The target is a DUF2867 domain-containing protein from Pseudomonadota, and the sequence used here may be just one domain of it.

Target sequence: MNIDFHSDENHQKMKEYFLSVCRSDIPISSNIRSHYQKTDLRDAYSVLLPNSATDDPERLARHLHENPAPWFHTLLRIRDLLVAPLGIKTSRQFERDAKQQKRDHISFFLIFSCYRHEIVYGLDDVHLDFRASVLVVPPSADSPCRKLVAVTVVKCHNSLGRLYIRLIAPFHKLAVIGGLRQAAKIGWPAI

The binding site is formed by helices and is largely hydrophobic, with several arginines and lysines among its residues. The starting design is a 63-residue minibinder that meets it with an N-terminal loop and two helices.

Starting design: LFDFDDDDEERLLMYDAMKSMMTKEFPKLYLYAKRRGGKAAEKVLRVRREFRRLFEDFKRRRR

Backbone model:
Amino acid sequence: MNIDFHSDENHQKMKEYFLSVCRSDIPISSNIRSHYQKTDLRDAYSVLLPNSATDDPERLARHLHENPAPWFHTLLRIRDLLVAPLGIKTSRQFERDAKQQKRDHISFFLIFSCYRHEIVYGLDDVHLDFRASVLVVPPSADSPCRKLVAVTVVKCHNSLGRLYIRLIAPFHKLAVIGGLRQAAKIGWPAI
Amino acid sequence: LFDFDDDDEERLLMYDAMKSMMTKEFPKLYLYAKRRGGKAAEKVLRVRREFRRLFEDFKRRRR
Repeated sequence: MNIDFHSDENHQKMKEYFLSVCRSDIPISSNIRSHYQKTDLRDAYSVLLPNSATDDPERLARHLHENPAPWFHTLLRIRDLLVAPLGIKTSRQFERDAKQQKRDHISFFLIFSCYRHEIVYGLDDVHLDFRASVLVVPPSADSPCRKLVAVTVVKCHNSLGRLYIRLIAPFHKLAVIGGLRQAAKIGWPAI
Repeated sequence: LFDFDDDDEERLLMYDAMKSMMTKEFPKLYLYAKRRGGKAAEKVLRVRREFRRLFEDFKRRRR
């Protein structure tokens, strides 16, 4: 086998570098790090941003949500199947509600705040409230590239909300990891 | 429906999540619903049947 491993390995290594999704702590710089006094779910997942990518968290968040993985609609079907007997709104009901609202939104989530390096969106519901964000973190000593960090925090209001979160947590993890990887694979919006 | 790249970590995460639903969560949901009444328990069984069909569909695509 006479493949030029140096050239192909460097190309593959760069692809893996920018497609690698890592779980992390919520950055101290996140405006939603302490949004709820008690959380029922909190996580952060990061991916490195190439130097060509925009700093604009709104453009990054819209890219993430507007370019879902092909299997993402199956996750919504699973969610809707699981919530139907619980009386929780389906994704289709949330989508209809968002289209009727005049407020700024990403997908069917309402935009709550736009900061220079973070956009905060989410929903408030009778069973739970959540906030998600896309945060751009500058390079550091152990990270030569900027990072995009997807943050999620959830506060449940009742036992039904807590049951829902327990059921969907593994699918949420999949949605975030897969969403970030898909968005990176397509390529982030440029400066 | 289950359009994953064959070597994606996401495919394994989906399998593990769906298997956990079938083996761990639906039994717990059934016991909870049974304490609330037969109609609630029937709804859980109906949802489990639909979920099982979805899981079998997922597994076929691995073959």

In the text, residues numbered up to 63 are the binder's, and those from 70 upward are the target's. The structures and effects described all come from computer models, and none has been checked by experiment. Each mutant is built on the running best and compared with it, and its replacements are kept only if it is favored.

## Mutant 1

Problem: E10, in the first helix, lies against W71, L174 and G178 and forms a salt bridge with R181. V47, in the second, touches L81 and P85. What do E10L and V47A do?

Solution: The pair is expected to enhance affinity and becomes the running best. L10 keeps the nonpolar contacts and adds I177, while the binder's D7 now pairs with R181. A47 retains valine's partners. Leucine probably suits this greasy patch better than a carboxylate, though neither replacement is tested alone.

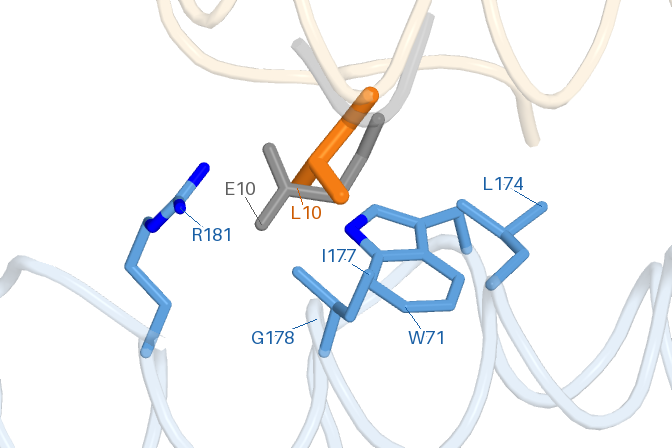
E10L among target W71, L174, I177, G178 and R181, with the old side chain gray, the new one orange and target residues blue. These views use one predicted model apiece and draw its polar contacts as dashes; the text counts only contacts that most of the models share.

## Mutant 2

Problem: In the first helix, M21 touches L82 and L167, and L29 touches L167. How do M21T and L29M fare?

Solution: The calculation favors this mutant, so both replacements carry forward. T21 keeps only L82, but M29 spans L82, L86 and L167. A flexible methionine may fit this leucine cluster well, perhaps helped by the smaller neighbor at 21.

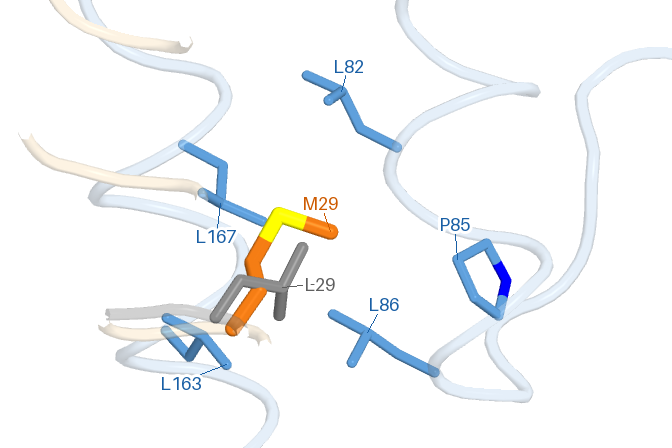
L29M with target L82, P85, L86, L163 and L167.

## Mutant 3

Problem: S20 has no consistent contact with the target, and K43 rests on P85. What follows from S20F and K43E?

Solution: Predicted affinity is essentially unchanged, and the running best stays. F20 finds no lasting partner, and E43 still rests on P85. That contact probably uses the side chain's carbon stem, which would explain a tolerance for reversed charge.

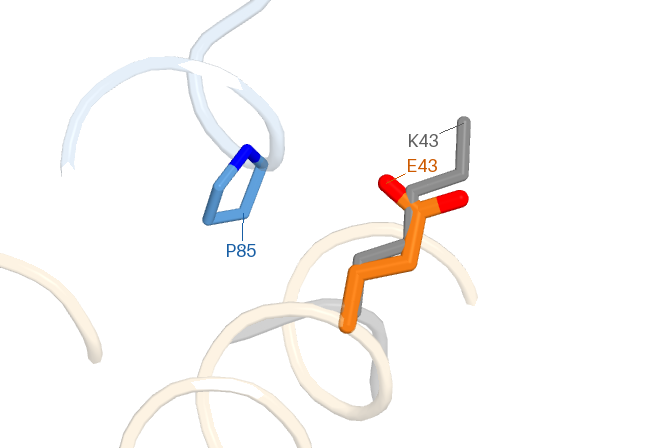
K43E beside target P85.

## Mutant 4

Problem: T21 touches L82, while A47 faces L81 and P85. What is the effect of T21V with A47W?

Solution: This mutant is expected to reduce affinity sharply. Yet V21 adds F171, and W47 adds A84 and a hydrogen bond to the backbone of L81. These gains do not explain the result. Tryptophan may be too bulky where valine and alanine both fit.

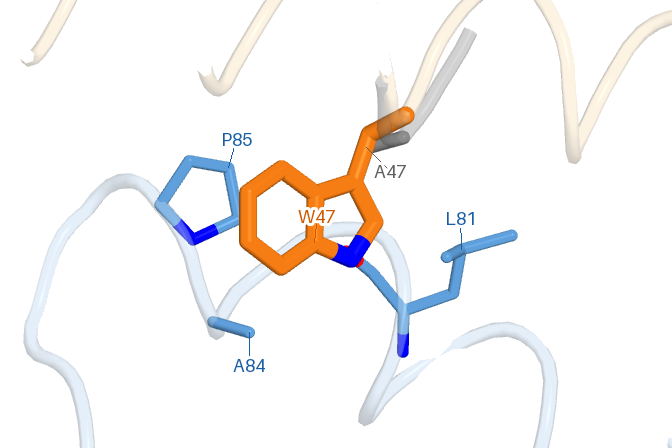
A47W against target L81, A84 and P85.

## Mutant 5

Problem: F4, in the loop, leans on W71, and E50, in the second helix, on L81. How does the calculation judge F4Y and E50Q?

Solution: It disfavors them. Q50 still touches L81, but Y4 loses W71. The binder's L1 and F2 also let go of T74, and D5 loses its salt bridge with K185. The added hydroxyl may dislodge a ring that holds the loop in place.

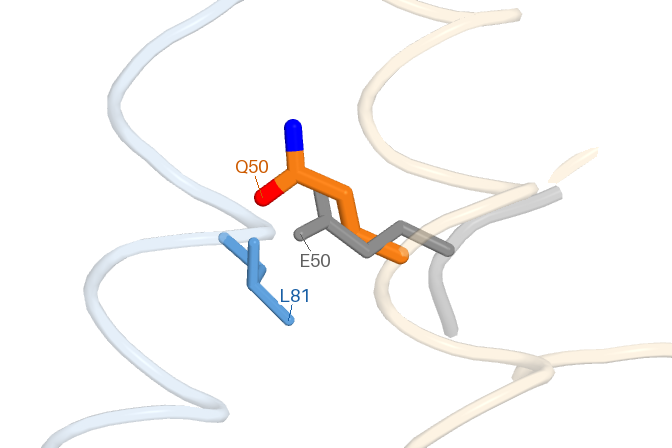
E50Q next to target L81.

## Mutant 6

Problem: In the first helix, M18 contacts F171, while E25 touches L167 and forms a salt bridge with R166. What happens with M18E and E25L?

Solution: Affinity is expected to fall steeply. E18 has no stable contact, and the nearby M14 loses L75 and I78. L25 keeps L167 but cannot form the salt bridge. A charge beside the hydrophobic center is a plausible cause, although the change at 25 may contribute.

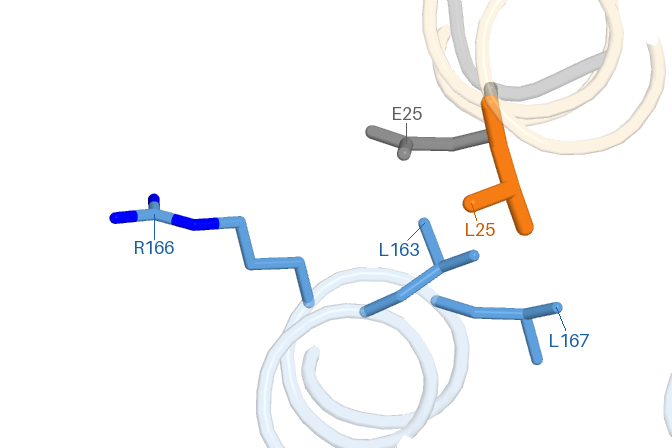
E25L with target L163, R166 and L167.

## Mutant 7

Problem: L1 makes a backbone hydrogen bond to T74. F51, in the second helix, sits against I78, L81 and F171. What do L1Q and F51P bring?

Solution: They are strongly disfavored by the calculation. Neither new residue holds on to the target, the binder shifts, and D7 and E9 lose their salt bridges with R181. Proline removes a large hydrophobic ring and lacks the amide hydrogen a helix needs, making it the likelier cause.

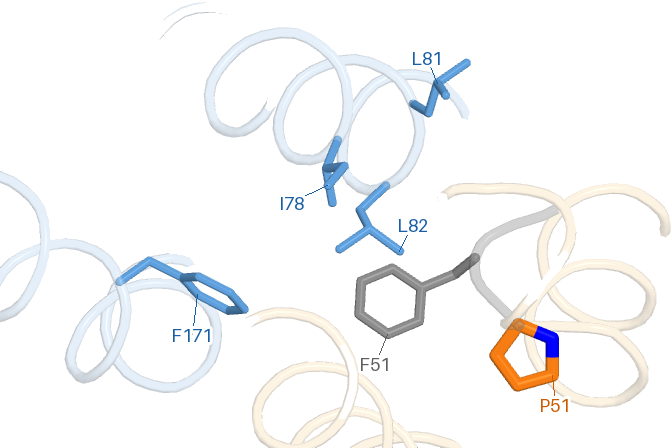
F51P with target I78, L81, L82 and F171.

## Mutant 8

Problem: The loop residue D3 only grazes W71, whereas M14 nestles among L75, I78, F171 and L174. How do D3P and M14E affect the complex?

Solution: The mutant is expected to reduce affinity greatly. P3 settles on W71, but E14 keeps only L174, and L10 loses W71. Glutamate probably pays heavily for shedding water in a nonpolar pocket with no countercharge.

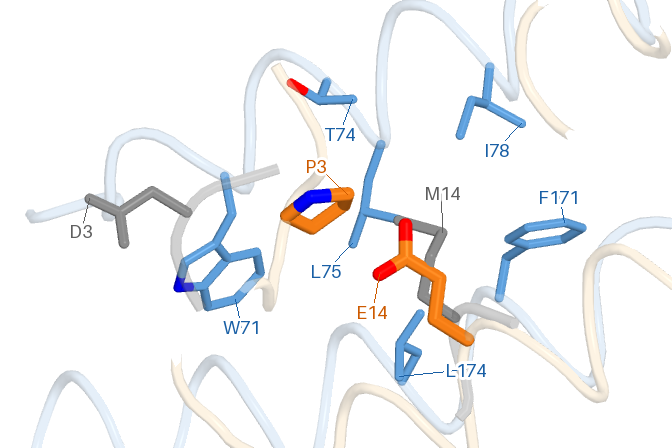
M14E and D3P with target W71, T74, L75, I78, F171 and L174.

## Mutant 9

Problem: K43 and V44, neighbors in the second helix, both touch P85. What comes of K43F and V44Q?

Solution: The calculation disfavors the pair. F43 reaches A84 as well as P85, and the binder's R36 gains a hydrogen bond to the backbone of L86. However, Q44 hardly meets P85, A47 loses it, and M29 loses L86. The close nonpolar fit around these residues seems to loosen.

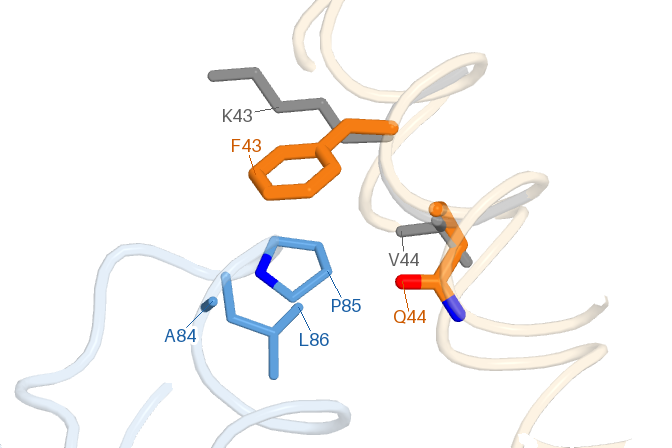
K43F and V44Q near target A84, P85 and L86.

## Mutant 10

Problem: E25 pairs with R166 and lies along L167, and F26 covers L82. What is expected of E25D and F26L?

Solution: They are expected to reduce affinity. D25 keeps L167 but loses the salt bridge, and L26 scarcely reaches L82. Each replacement preserves the general chemistry in a smaller side chain, suggesting that reach matters along this part of the first helix.

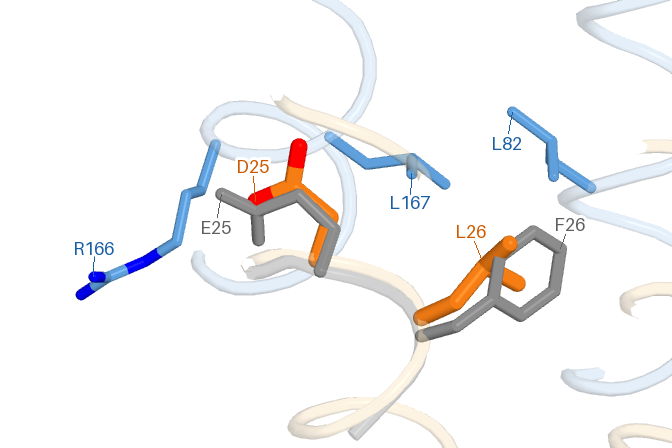
E25D and F26L with target L82, R166 and L167.

## Mutant 11

Problem: F4 rests on W71, and A17, in the first helix, faces P170 and F171. How do F4V and A17I perform?

Solution: This mutant is heavily disfavored. V4 trades W71 for a backbone hydrogen bond to R181, the loop's links to T74 and K185 vanish, and the binder moves. I17 gains no partner over alanine. Loss of the ring, crowding at 17, or both could be responsible.

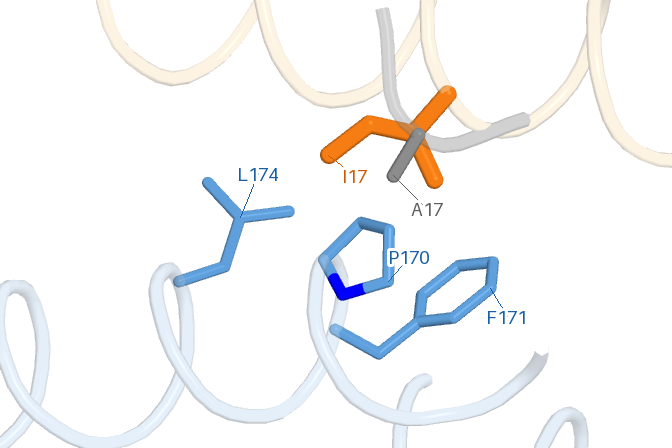
A17I facing target P170, F171 and L174.

## Mutant 12

Problem: M18 touches F171, and E25 engages R166 and L167. What is the result of M18S with E25P?

Solution: The calculation strongly disfavors it and cannot place the binder reliably, so no new contacts can be described. Serine offers little nonpolar surface, and proline may disrupt the helix that supplies much of the interface.

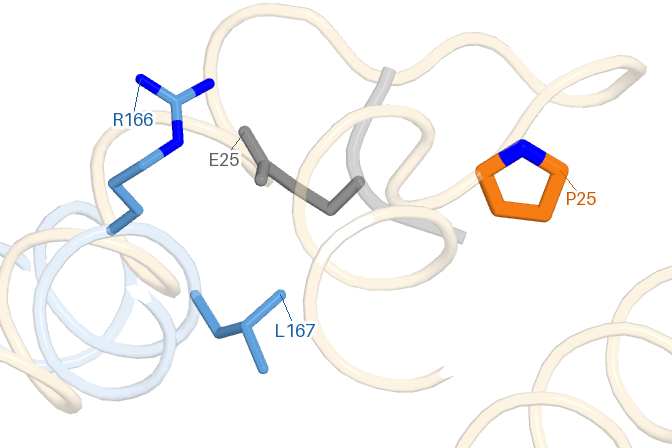
E25P near target R166 and L167, with the mutant laid onto the running best's pose.

## Mutant 13

Problem: K28 lies against R166, bringing two positive charges together, and M29 contacts L82, L86 and L167. What do K28E and M29W do?

Solution: Together they are expected to reduce affinity. E28 does form a salt bridge with R166, and W29 adds P85 and L163. Meanwhile T21 loses L82, Y32 loses L86, and V44 loses P85. The large indole may gain its contacts by displacing its neighbors, masking any benefit from the charge reversal.

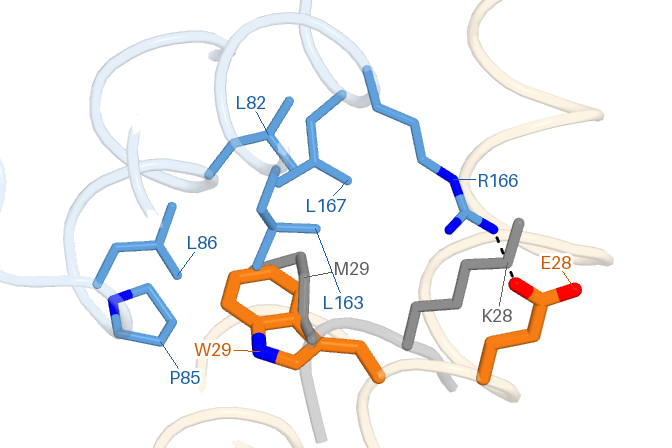
M29W and K28E with target L82, P85, L86, L163, R166 and L167.

## Mutant 14

Problem: In the loop F2 touches T74, and in the first helix M18 touches F171. How are F2Y and M18I judged?

Solution: A large drop in affinity is expected. Y2 keeps T74, while I18 only brushes I78 and F171. Isoleucine branches near the backbone and may lack methionine's reach, though the modest contact changes do not fully account for so large an effect.

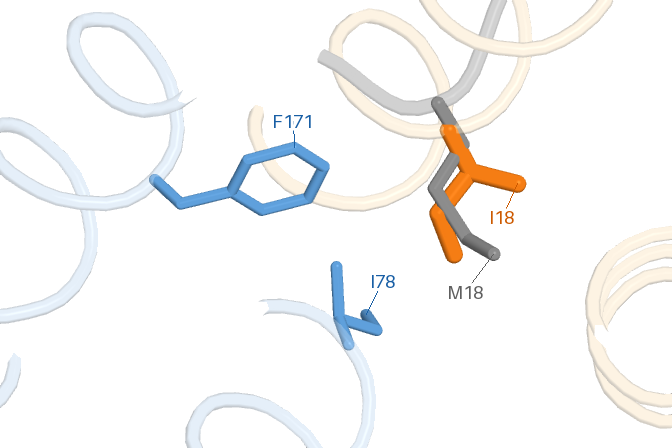
M18I beside target I78 and F171.

## Mutant 15

Problem: The loop's D7 forms a salt bridge with R181, and M18 meets F171. What changes with D7W and M18L?

Solution: The mutant is disfavored by the calculation. W7 lies against R181 without the charge pairing. L18 keeps F171, but M14 loses I78 and F171, and M29 loses L86. The missing salt bridge may be costly, and leucine may disturb the packing around M14.

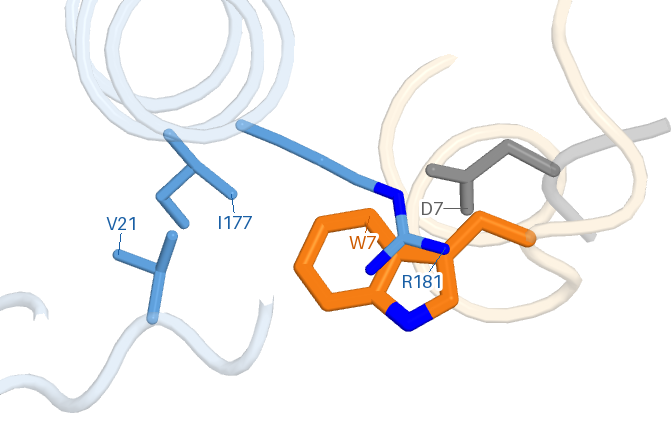
D7W with target I177 and R181.

## Mutant 16

Problem: F4 contacts W71, and M14 fills the space among L75, I78, F171 and L174. What follows from F4M and M14V?

Solution: They are expected to reduce affinity substantially. M4 leaves W71 and just skims R181, while V14 retains only L174. The binder shifts, and the loop again releases T74 and K185. Both new residues are hydrophobic, so shape and length probably matter too.

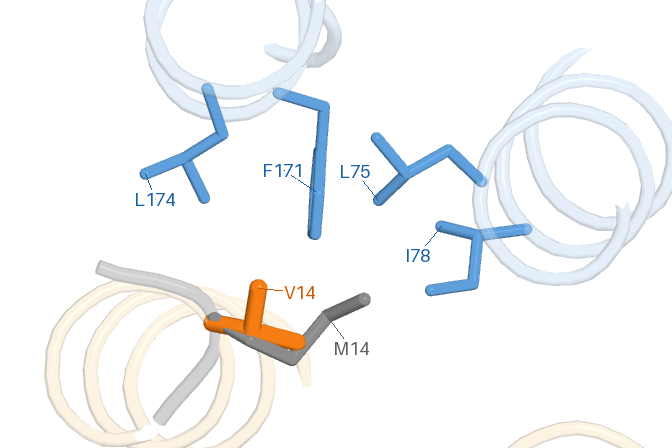
M14V with target L75, I78, F171 and L174.

## Mutant 17

Problem: A17 faces P170 and F171, and E50 touches L81. How do A17M and E50Y fare?

Solution: The calculation disfavors them by a wide margin. Both keep their predecessors' partners, but L10 loses L174 and I177, and L13 loses K173. A larger residue at 17 may prop the first helix away from the target, which would also fit A17I, although E50Y could share the cost.

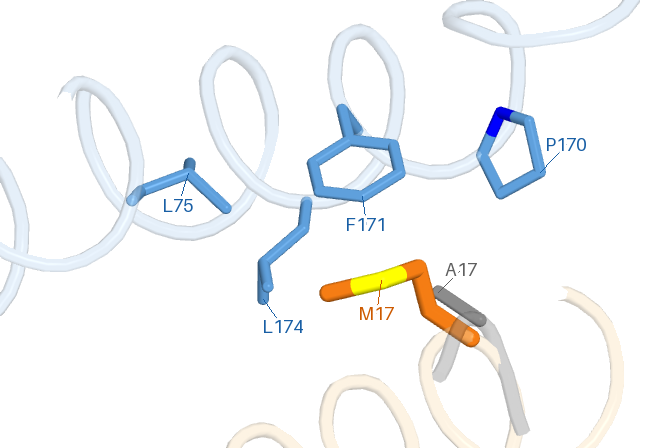
A17M with target L75, P170, F171 and L174.

## Mutant 18

Problem: S20 has no regular partner on the target, while E25 touches L167 and forms a salt bridge with R166. What is the effect of S20F with E25M?

Solution: This pair is expected to enhance affinity and becomes the running best. F20 now lies on R166 and P170, and M25 on R166 and L167. The salt bridge goes, as do a few contacts elsewhere, including M14 with F171. Since F20 found no partner alongside E25 in mutant 3, the two replacements may cooperate, covering the arginine's carbon stem with nonpolar surface.

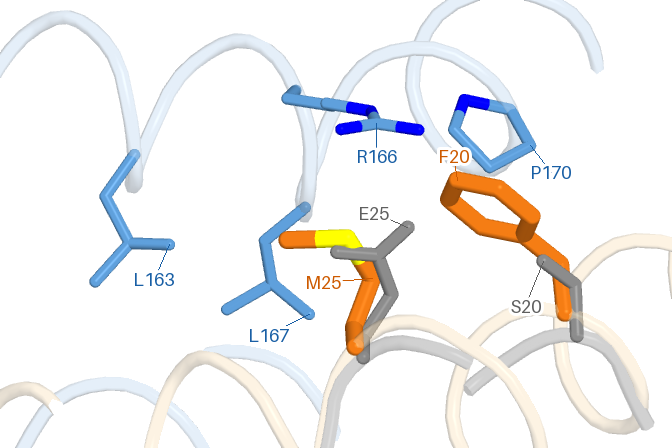
E25M and S20F with target L163, R166, L167 and P170.

## What the target wants

The best design overall is mutant 18, which carries E10L, S20F, M21T, E25M, L29M and V47A. Its interface is modelled with confidence, and the calculation favors it strongly over the start.

Final design: LFDFDDDDELRLLMYDAMKFTMTKMFPKMYLYAKRRGGKAAEKVLRARREFRRLFEDFKRRRR

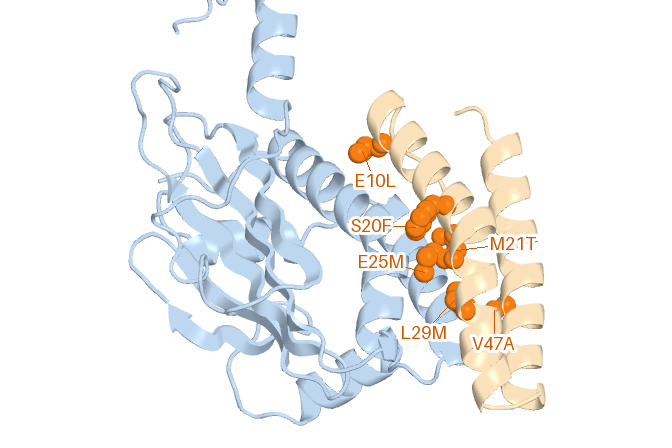
The final complex, with the target pale blue, the binder pale orange and side chains that differ from the start as orange spheres.

Because replacements come in pairs, lessons about single positions are inferences. The predictions favor a continuous nonpolar face on the first helix: leucine at 10 against W71 and L174, methionine at 14 among L75, I78 and L174, and methionine at 18 on F171, with a small alanine at 17. Farther along, they favor F20 with M25 over R166, and T21, F26 and a flexible M29 around L82.

On the second helix, the calculation prefers a nonpolar V44 and a small residue at 47 by P85, with F51 against I78, L81, L82 and F171. Near the N-terminus, it prefers F4 on W71, with acidic residues at 5, 7 and 9 to meet K185 and R181.

The predictions argue against charges at 14 or 18, proline within the helices, smaller side chains at 14 or 26, and extra bulk at 17, 29 or 47. They favor side chains that fit without displacing their neighbors, even over those that touch more of the target.